# A minibinder against the strand face of a DUF1579 protein

The target was a bacterial protein containing a DUF1579 domain. Its binding site was a surface made mostly of β-strands and edged by loops, where hydrophobic side chains lay among charged and polar ones.

Target sequence: MQPILMAGLLVALAAGSGDAQESPAATRPAAGCHGAEYRQFDFWIGDWNTYEIADSSKVVARTRVSAFLDGCVLREDYRQNDGLAGESYSLWDASRGVWHQSWVTNRGTLLLLDGRFRNGRMVLTGSEKSPDGTASLLRGTWWMEGRDVRERAERSADGGKSWTPVFDIVFRPHRP

The starting design, a helical minibinder of 71 residues: MKKFKSKKEMEDFIDYYMKKGMLFGLFEEIEKLLKEGLTEEEFDELMKILKEKYGAFADGAWEYYKKKYFS

Predicted structure:
Amino acid sequence: MQPILMAGLLVALAAGSGDAQESPAATRPAAGCHGAEYRQFDFWIGDWNTYEIADSSKVVARTRVSAFLDGCVLREDYRQNDGLAGESYSLWDASRGVWHQSWVTNRGTLLLLDGRFRNGRMVLTGSEKSPDGTASLLRGTWWMEGRDVRERAERSADGGKSWTPVFDIVFRPHRP
Amino acid sequence: MKKFKSKKEMEDFIDYYMKKGMLFGLFEEIEKLLKEGLTEEEFDELMKILKEKYGAFADGAWEYYKKKYFS
Repeated sequence: MQPILMAGLLVALAAGSGDAQESPAATRPAAGCHGAEYRQFDFWIGDWNTYEIADSSKVVARTRVSAFLDGCVLREDYRQNDGLAGESYSLWDASRGVWHQSWVTNRGTLLLLDGRFRNGRMVLTGSEKSPDGTASLLRGTWWMEGRDVRERAERSADGGKSWTPVFDIVFRPHRP
Repeated sequence: MKKFKSKKEMEDFIDYYMKKGMLFGLFEEIEKLLKEGLTEEEFDELMKILKEKYGAFADGAWEYYKKKYFS
């Protein structure tokens, strides 16, 4: 076990009289990210068909969410039927005490969102810049509904005092 | 009072935002137009263009703004 002194997990190399050295290959660090906060978004891990809630008769995207980087990050692979593609990376940022998501697309979009999991809901907020330099405030909310996951996106024109809908989708397990 | 002179002008407006991936900025501007008198027919056409051309998930916003401004 190798010491990791970042998130409070110590990994020590065995100091021993035994010279049965492991191979010269580097010892991998022990997996980090063990606190309960790191698992708060795990409900979104899955292979999903994505639907609009208002017209849930048609799959509009395929969404695959997996844990990677030793469970420290959730990676979303998003493929919409019209050719929009994107990836997101979601993690508990212990240094700031928030969840973070970075979202990037094949249309050159970058969204950076921060927030917290509370009352069964992951709530992340951020902003989208317009070409004239103004920013649109946005909020994404994820939660479980049975085996499904919901995601609602909203915007605010009043600095977060009130929120209006932009989209509302459901992730349903993809059947092979 | 109509804000757009043609369907082409509406498409150009949608394209301006969506080719840059700016869905939230688009709805911010659409609501400004709604407050300035965008007609229901123009609003519905913008939503059709958005859905048909970009596959955007706007049905909740479509329903919400129809109720707020045109019910």

All structures and changes in binding described here were predicted by computer, and none was measured. Each trial was made on, and compared with, the current lead, initially the starting design.

## The loop after helix 3

The first trial was Gly55Glu. The binder's Gly55 had made backbone hydrogen bonds to target Gln80 and Asp82. The variant ranked far worse, and the model could not place it reliably on the target. A glutamate may have crowded the loop or been repelled by the acidic residues nearby.

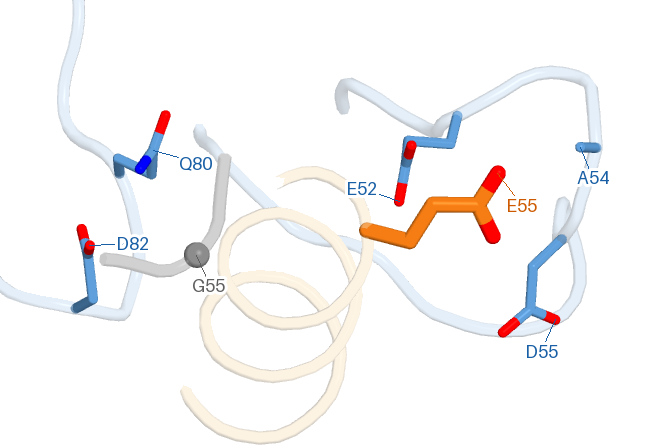
Gly55Glu, laid onto the earlier pose near target Glu52, Asp55, Gln80 and Asp82, with the old side chain gray, the new one orange and target residues blue. Each close-up shows one of several predicted models, with close polar atoms joined by dashes; the text counts only contacts that most of the models share.

## Polar contacts of helices 2 and 4

Tyr65Met replaced a binder tyrosine that hydrogen-bonded to target Arg155 and Thr164. Computed binding stayed about level, and the lead was unchanged. Methionine only grazed Arg155, while binder Ala61 gained a backbone hydrogen bond to target Val166. The tyrosine's bonds seemed dispensable, or their loss was offset.

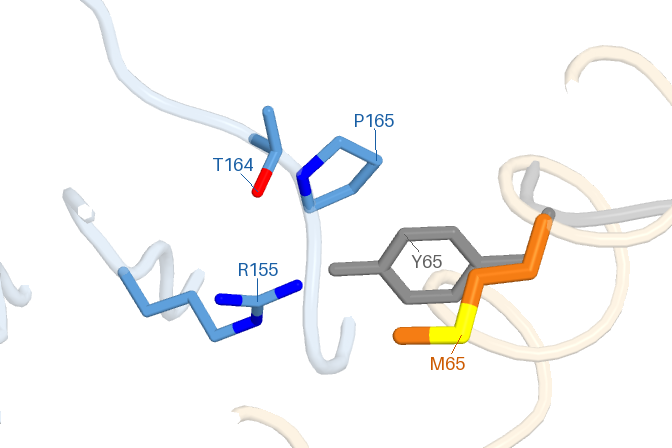
Tyr65Met beside target Arg155, Thr164 and Pro165.

Glu31Gly removed the helix 2 side chain that formed a salt bridge with target Arg155. This design was predicted to bind worse. Glycine hardly reached the arginine, although the backbone of binder Phe27 now bonded to it. Losing the charge pair probably mattered, and glycine may also have loosened the helix.

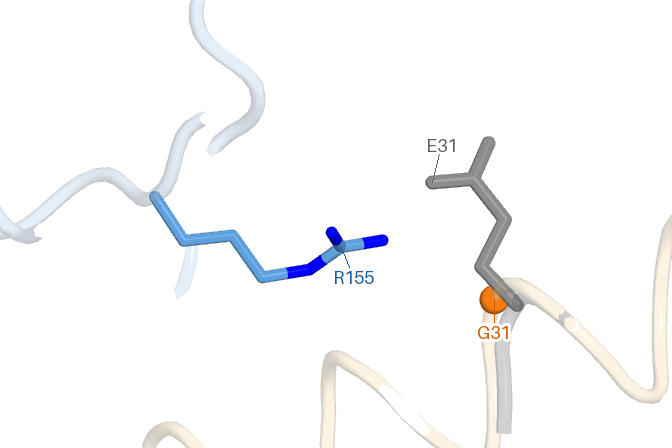
Glu31Gly with target Arg155.

One turn earlier, Glu28Met changed a binder residue that hydrogen-bonded to target Ser136. It scored below the current lead. Methionine rested against target Thr134 and Ser136, but these small hydroxyl-bearing residues apparently suited a hydrogen-bond acceptor better than a greasy partner.

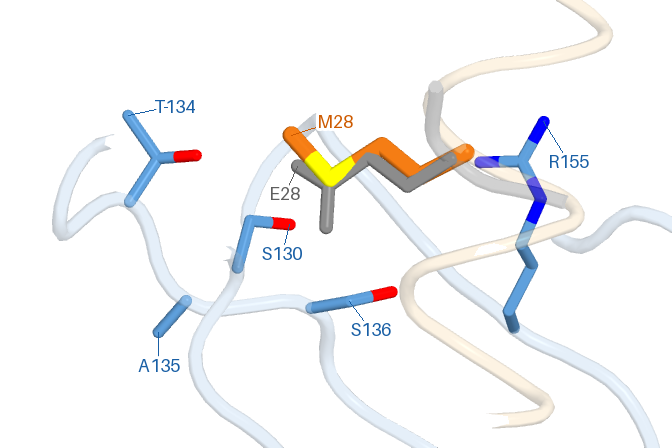
Glu28Met near target Thr134, Ser136 and Arg155.

## Helix 4 against the strand

Gly60Val added a side chain where the binder had made only faint contact with target Pro165. Computed binding went up, and the variant became the current lead. Valine packed against target Pro165, Phe167 and Asp168. Covering this partly nonpolar stretch of strand plausibly outweighed the loss of contacts from binder Tyr54 to target Gln80 and from binder Phe57 to target Phe167.

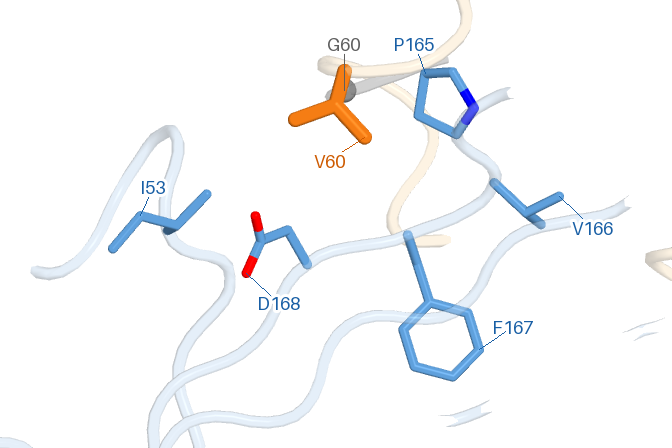
Gly60Val against target Pro165, Val166, Phe167 and Asp168.

## The two loops and the start of helix 2

The next trial combined Met22Asp and Ala56His. Binder Met22 had lain against target Glu128, Ser130 and Pro131, whereas Ala56 merely brushed target Glu52. By the model, the pair was much less likely to bind, and no dependable complex emerged. An aspartate beside Glu128 could have replaced packing with repulsion, but the histidine's share was not separable.

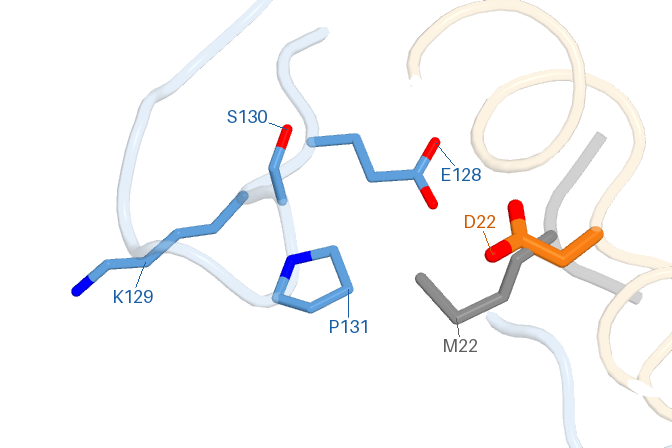
Met22Asp near target Glu128, Ser130 and Pro131.

Phe24Leu was then tried with Tyr65Phe. Binder Phe24 had packed on target Glu128, Leu138, Ala153 and Val166, with a backbone hydrogen bond to Glu128, and Tyr65 had bonded to Arg155 and Thr164. The variant scored far below the current lead. Leucine kept the backbone bond and much of the packing but lost Ala153, and Phe65 scarcely met Arg155. Since methionine had been tolerated at 65, a poorer fit at 24 was the likelier cause, though unproven.

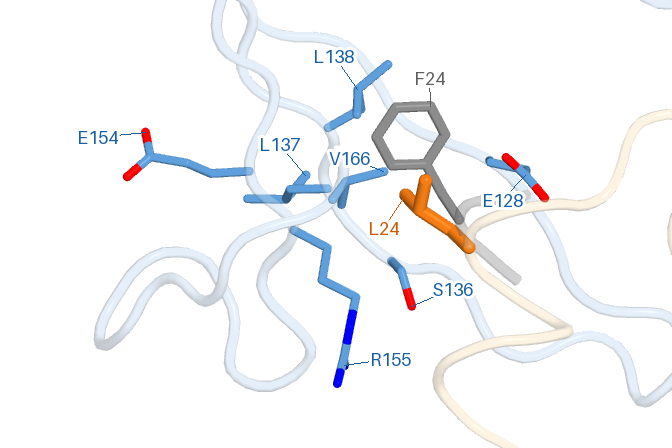
Phe24Leu among target Glu128, Ser136, Leu138, Arg155 and Val166.

Gly55Glu was tested again, now in the Val60 background, where the glycine made only slight contact with target Gln80 and Asp82. Computed binding fell steeply, and the binder's placement was uncertain. Because the glycine's hydrogen bonds had already faded, the bulk or charge of glutamate, or its effect on loop shape, seemed the better explanation.

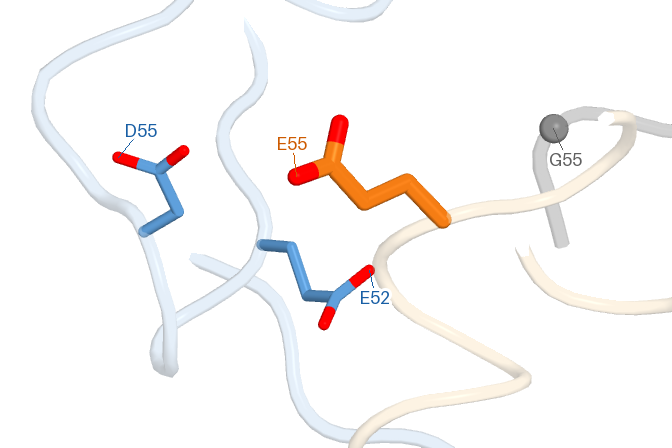
Gly55Glu, laid onto the earlier pose near target Glu52 and Asp55.

Gly21Asn and Glu29Gln came together. Binder Gly21, in the loop after helix 1, had skimmed target Arg107, Thr109 and Glu128, and Glu29 had no lasting target contact. This variant ranked better and took over as the current lead, carrying both mutations forward. Asn21 settled against target Leu84 and Arg107, while Gln29 lightly touched target Asp132. Binder Tyr54 and Phe57 also regained their lost contacts. New packing, less negative charge near Asp132, or both could have helped.

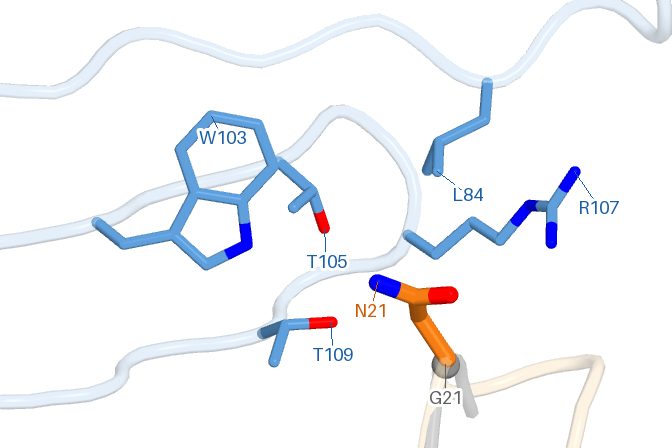
Gly21Asn beside target Leu84, Trp103, Thr105, Arg107 and Thr109.

Phe24Asn altered the binder ring that sat among target Glu128, Leu138, Ala153, Glu154 and Val166. The design was predicted to bind much worse and had no well-defined pose. With no accompanying mutation, this result pointed directly to position 24, where a small polar amide presumably could not cover the hydrophobic patch.

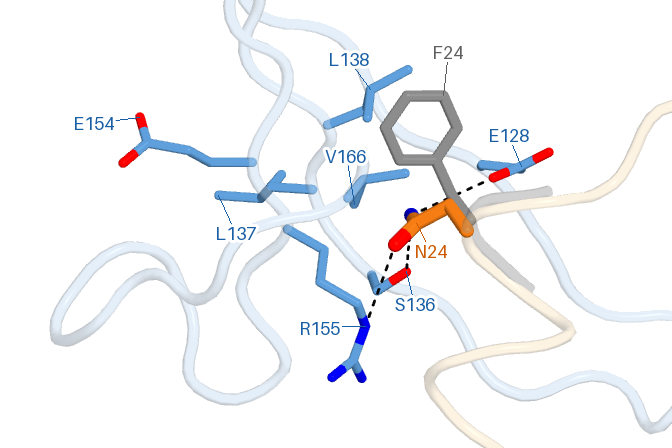
Phe24Asn among target Glu128, Leu138, Glu154 and Val166.

## Helix 1, helix 4 and the loop before it

Met18Trp enlarged a helix 1 residue whose backbone hydrogen-bonded to target Arg107. It ranked far worse than the current lead. Tryptophan kept only marginal contact with Arg107, binder Asn21 left target Leu84, and binder Tyr54 lost its bond to target Gln80. The bulky ring may have displaced neighbouring parts of the binder.

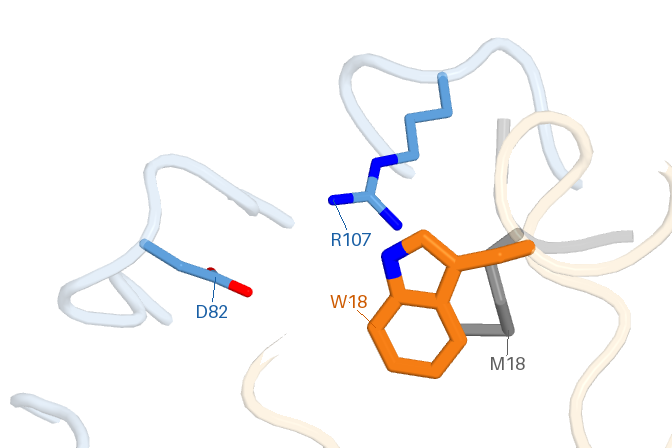
Met18Trp near target Asp82 and Arg107.

Val60Ile lengthened by one carbon the binder side chain lying on target Pro165, Phe167 and Asp168. Computed binding dropped sharply. Isoleucine touched the same residues, so the contacts did not explain the result. A tight size limit was one possibility, given that valine had outranked both glycine and isoleucine.

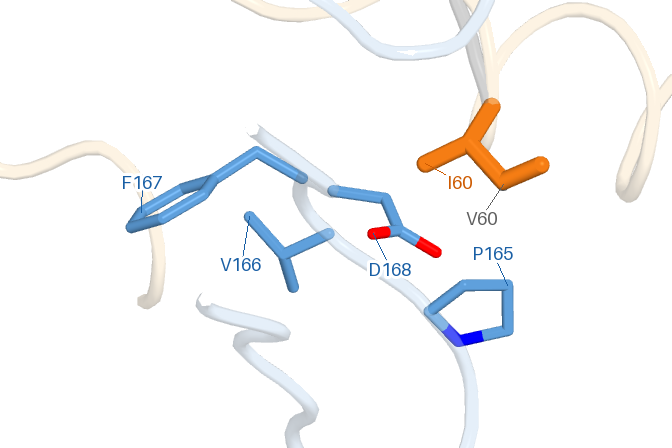
Val60Ile against target Pro165, Phe167 and Asp168.

Phe57Pro changed a binder loop residue that spread across the target's Glu52, Val60, Tyr78, Gln80, Phe167 and Ile169. The variant was more likely to bind, by the model, and became the current lead. Proline retained only Glu52, Phe167 and Ile169, so broader contact was not the reason. Its ring may have stiffened the loop just ahead of binder Ala58 and Asp59, whose backbones bonded to target Glu52.

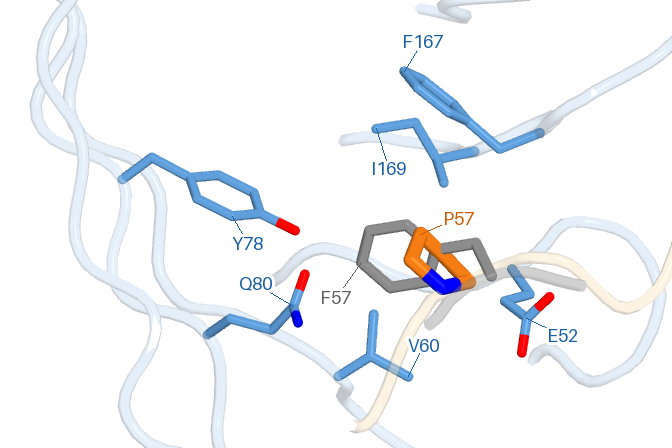
Phe57Pro near the target's Glu52, Val60, Tyr78, Gln80, Phe167 and Ile169.

## Helix 2 and its approach

Phe24Leu was paired with Glu31Arg. Binder Phe24 still covered the patch around target Leu138 and Val166, and Glu31 still formed its salt bridge with Arg155. The pair scored far below the current lead, with no trustworthy docked structure. Arginine would have faced a like charge, and leucine offered less surface than phenylalanine, so either could have been responsible.

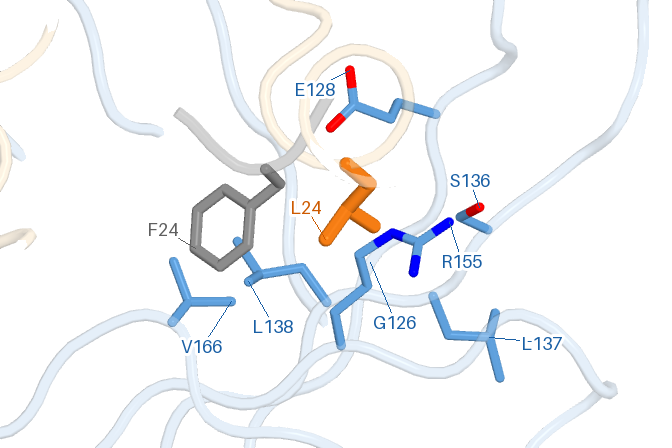
Phe24Leu among target Glu128, Leu138, Arg155 and Val166.

Met22Phe exchanged the binder methionine that lay on target Glu128 and Pro131 for an aromatic residue. Predicted binding was much poorer. The ring lost Pro131 and only brushed target Leu84, Thr109, Glu128 and Phe167, while binder Asn21 came away from Leu84. New polar contacts, from binder Glu28 to target Ser130 and binder Lys32 to target Asp132, did not compensate. A flexible chain probably fitted here better than a rigid ring.

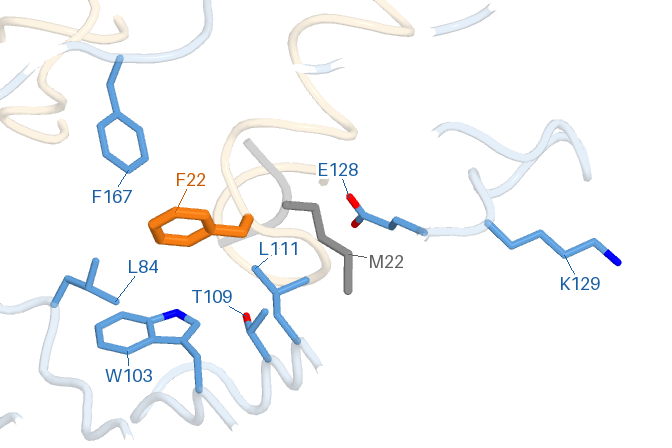
Met22Phe near target Leu84, Thr109, Glu128 and Phe167.

Lys19Glu reversed the charge of a helix 1 residue with only glancing contact to target Arg107. The variant ranked about the same and was not carried forward. Glutamate stayed equally peripheral, apparently too distant to pair with the arginine.

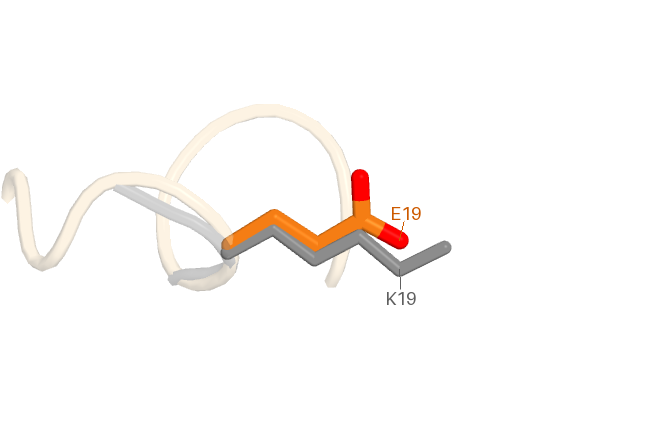
Lys19Glu, with no target residue close enough to be drawn.

## The assembled interface

The best design carried Gly21Asn, Glu29Gln, Phe57Pro and Gly60Val. It ranked far better than the starting design, and its interface was modelled with confidence.

Its sequence: MKKFKSKKEMEDFIDYYMKKNMLFGLFEQIEKLLKEGLTEEEFDELMKILKEKYGAPADVAWEYYKKKYFS

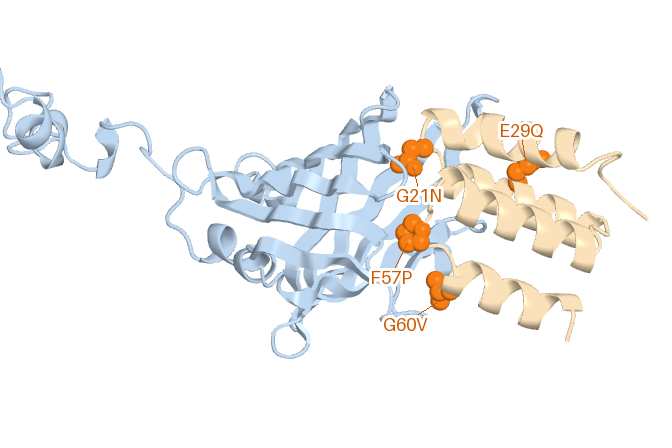
The final complex, with the target pale blue, the binder pale orange and the side chains that differ from the start as orange spheres.

The predictions favored a binder with phenylalanine at 24 over target Leu138, Ala153 and Val166, flexible methionine at 22 against target Glu128 and Pro131, and compact valine at 60 on target Pro165 and Phe167. Around these, they favored glutamates at 28 and 31, facing target Ser136 and Arg155. The loop after helix 3 did best with glycine at 55 and proline at 57. Asn21 and Gln29 were favored as a pair, while positions 19 and 65 each tolerated a substitution.

In the model, the changes to avoid were a small polar residue at 24, glutamate at 55, the loss of either glutamate at 28 or 31, and extra bulk, whether tryptophan at 18, phenylalanine at 22 or isoleucine at 60. Leucine at 24, aspartate at 22 and arginine at 31 were also suspect, though each was tested only alongside another mutation.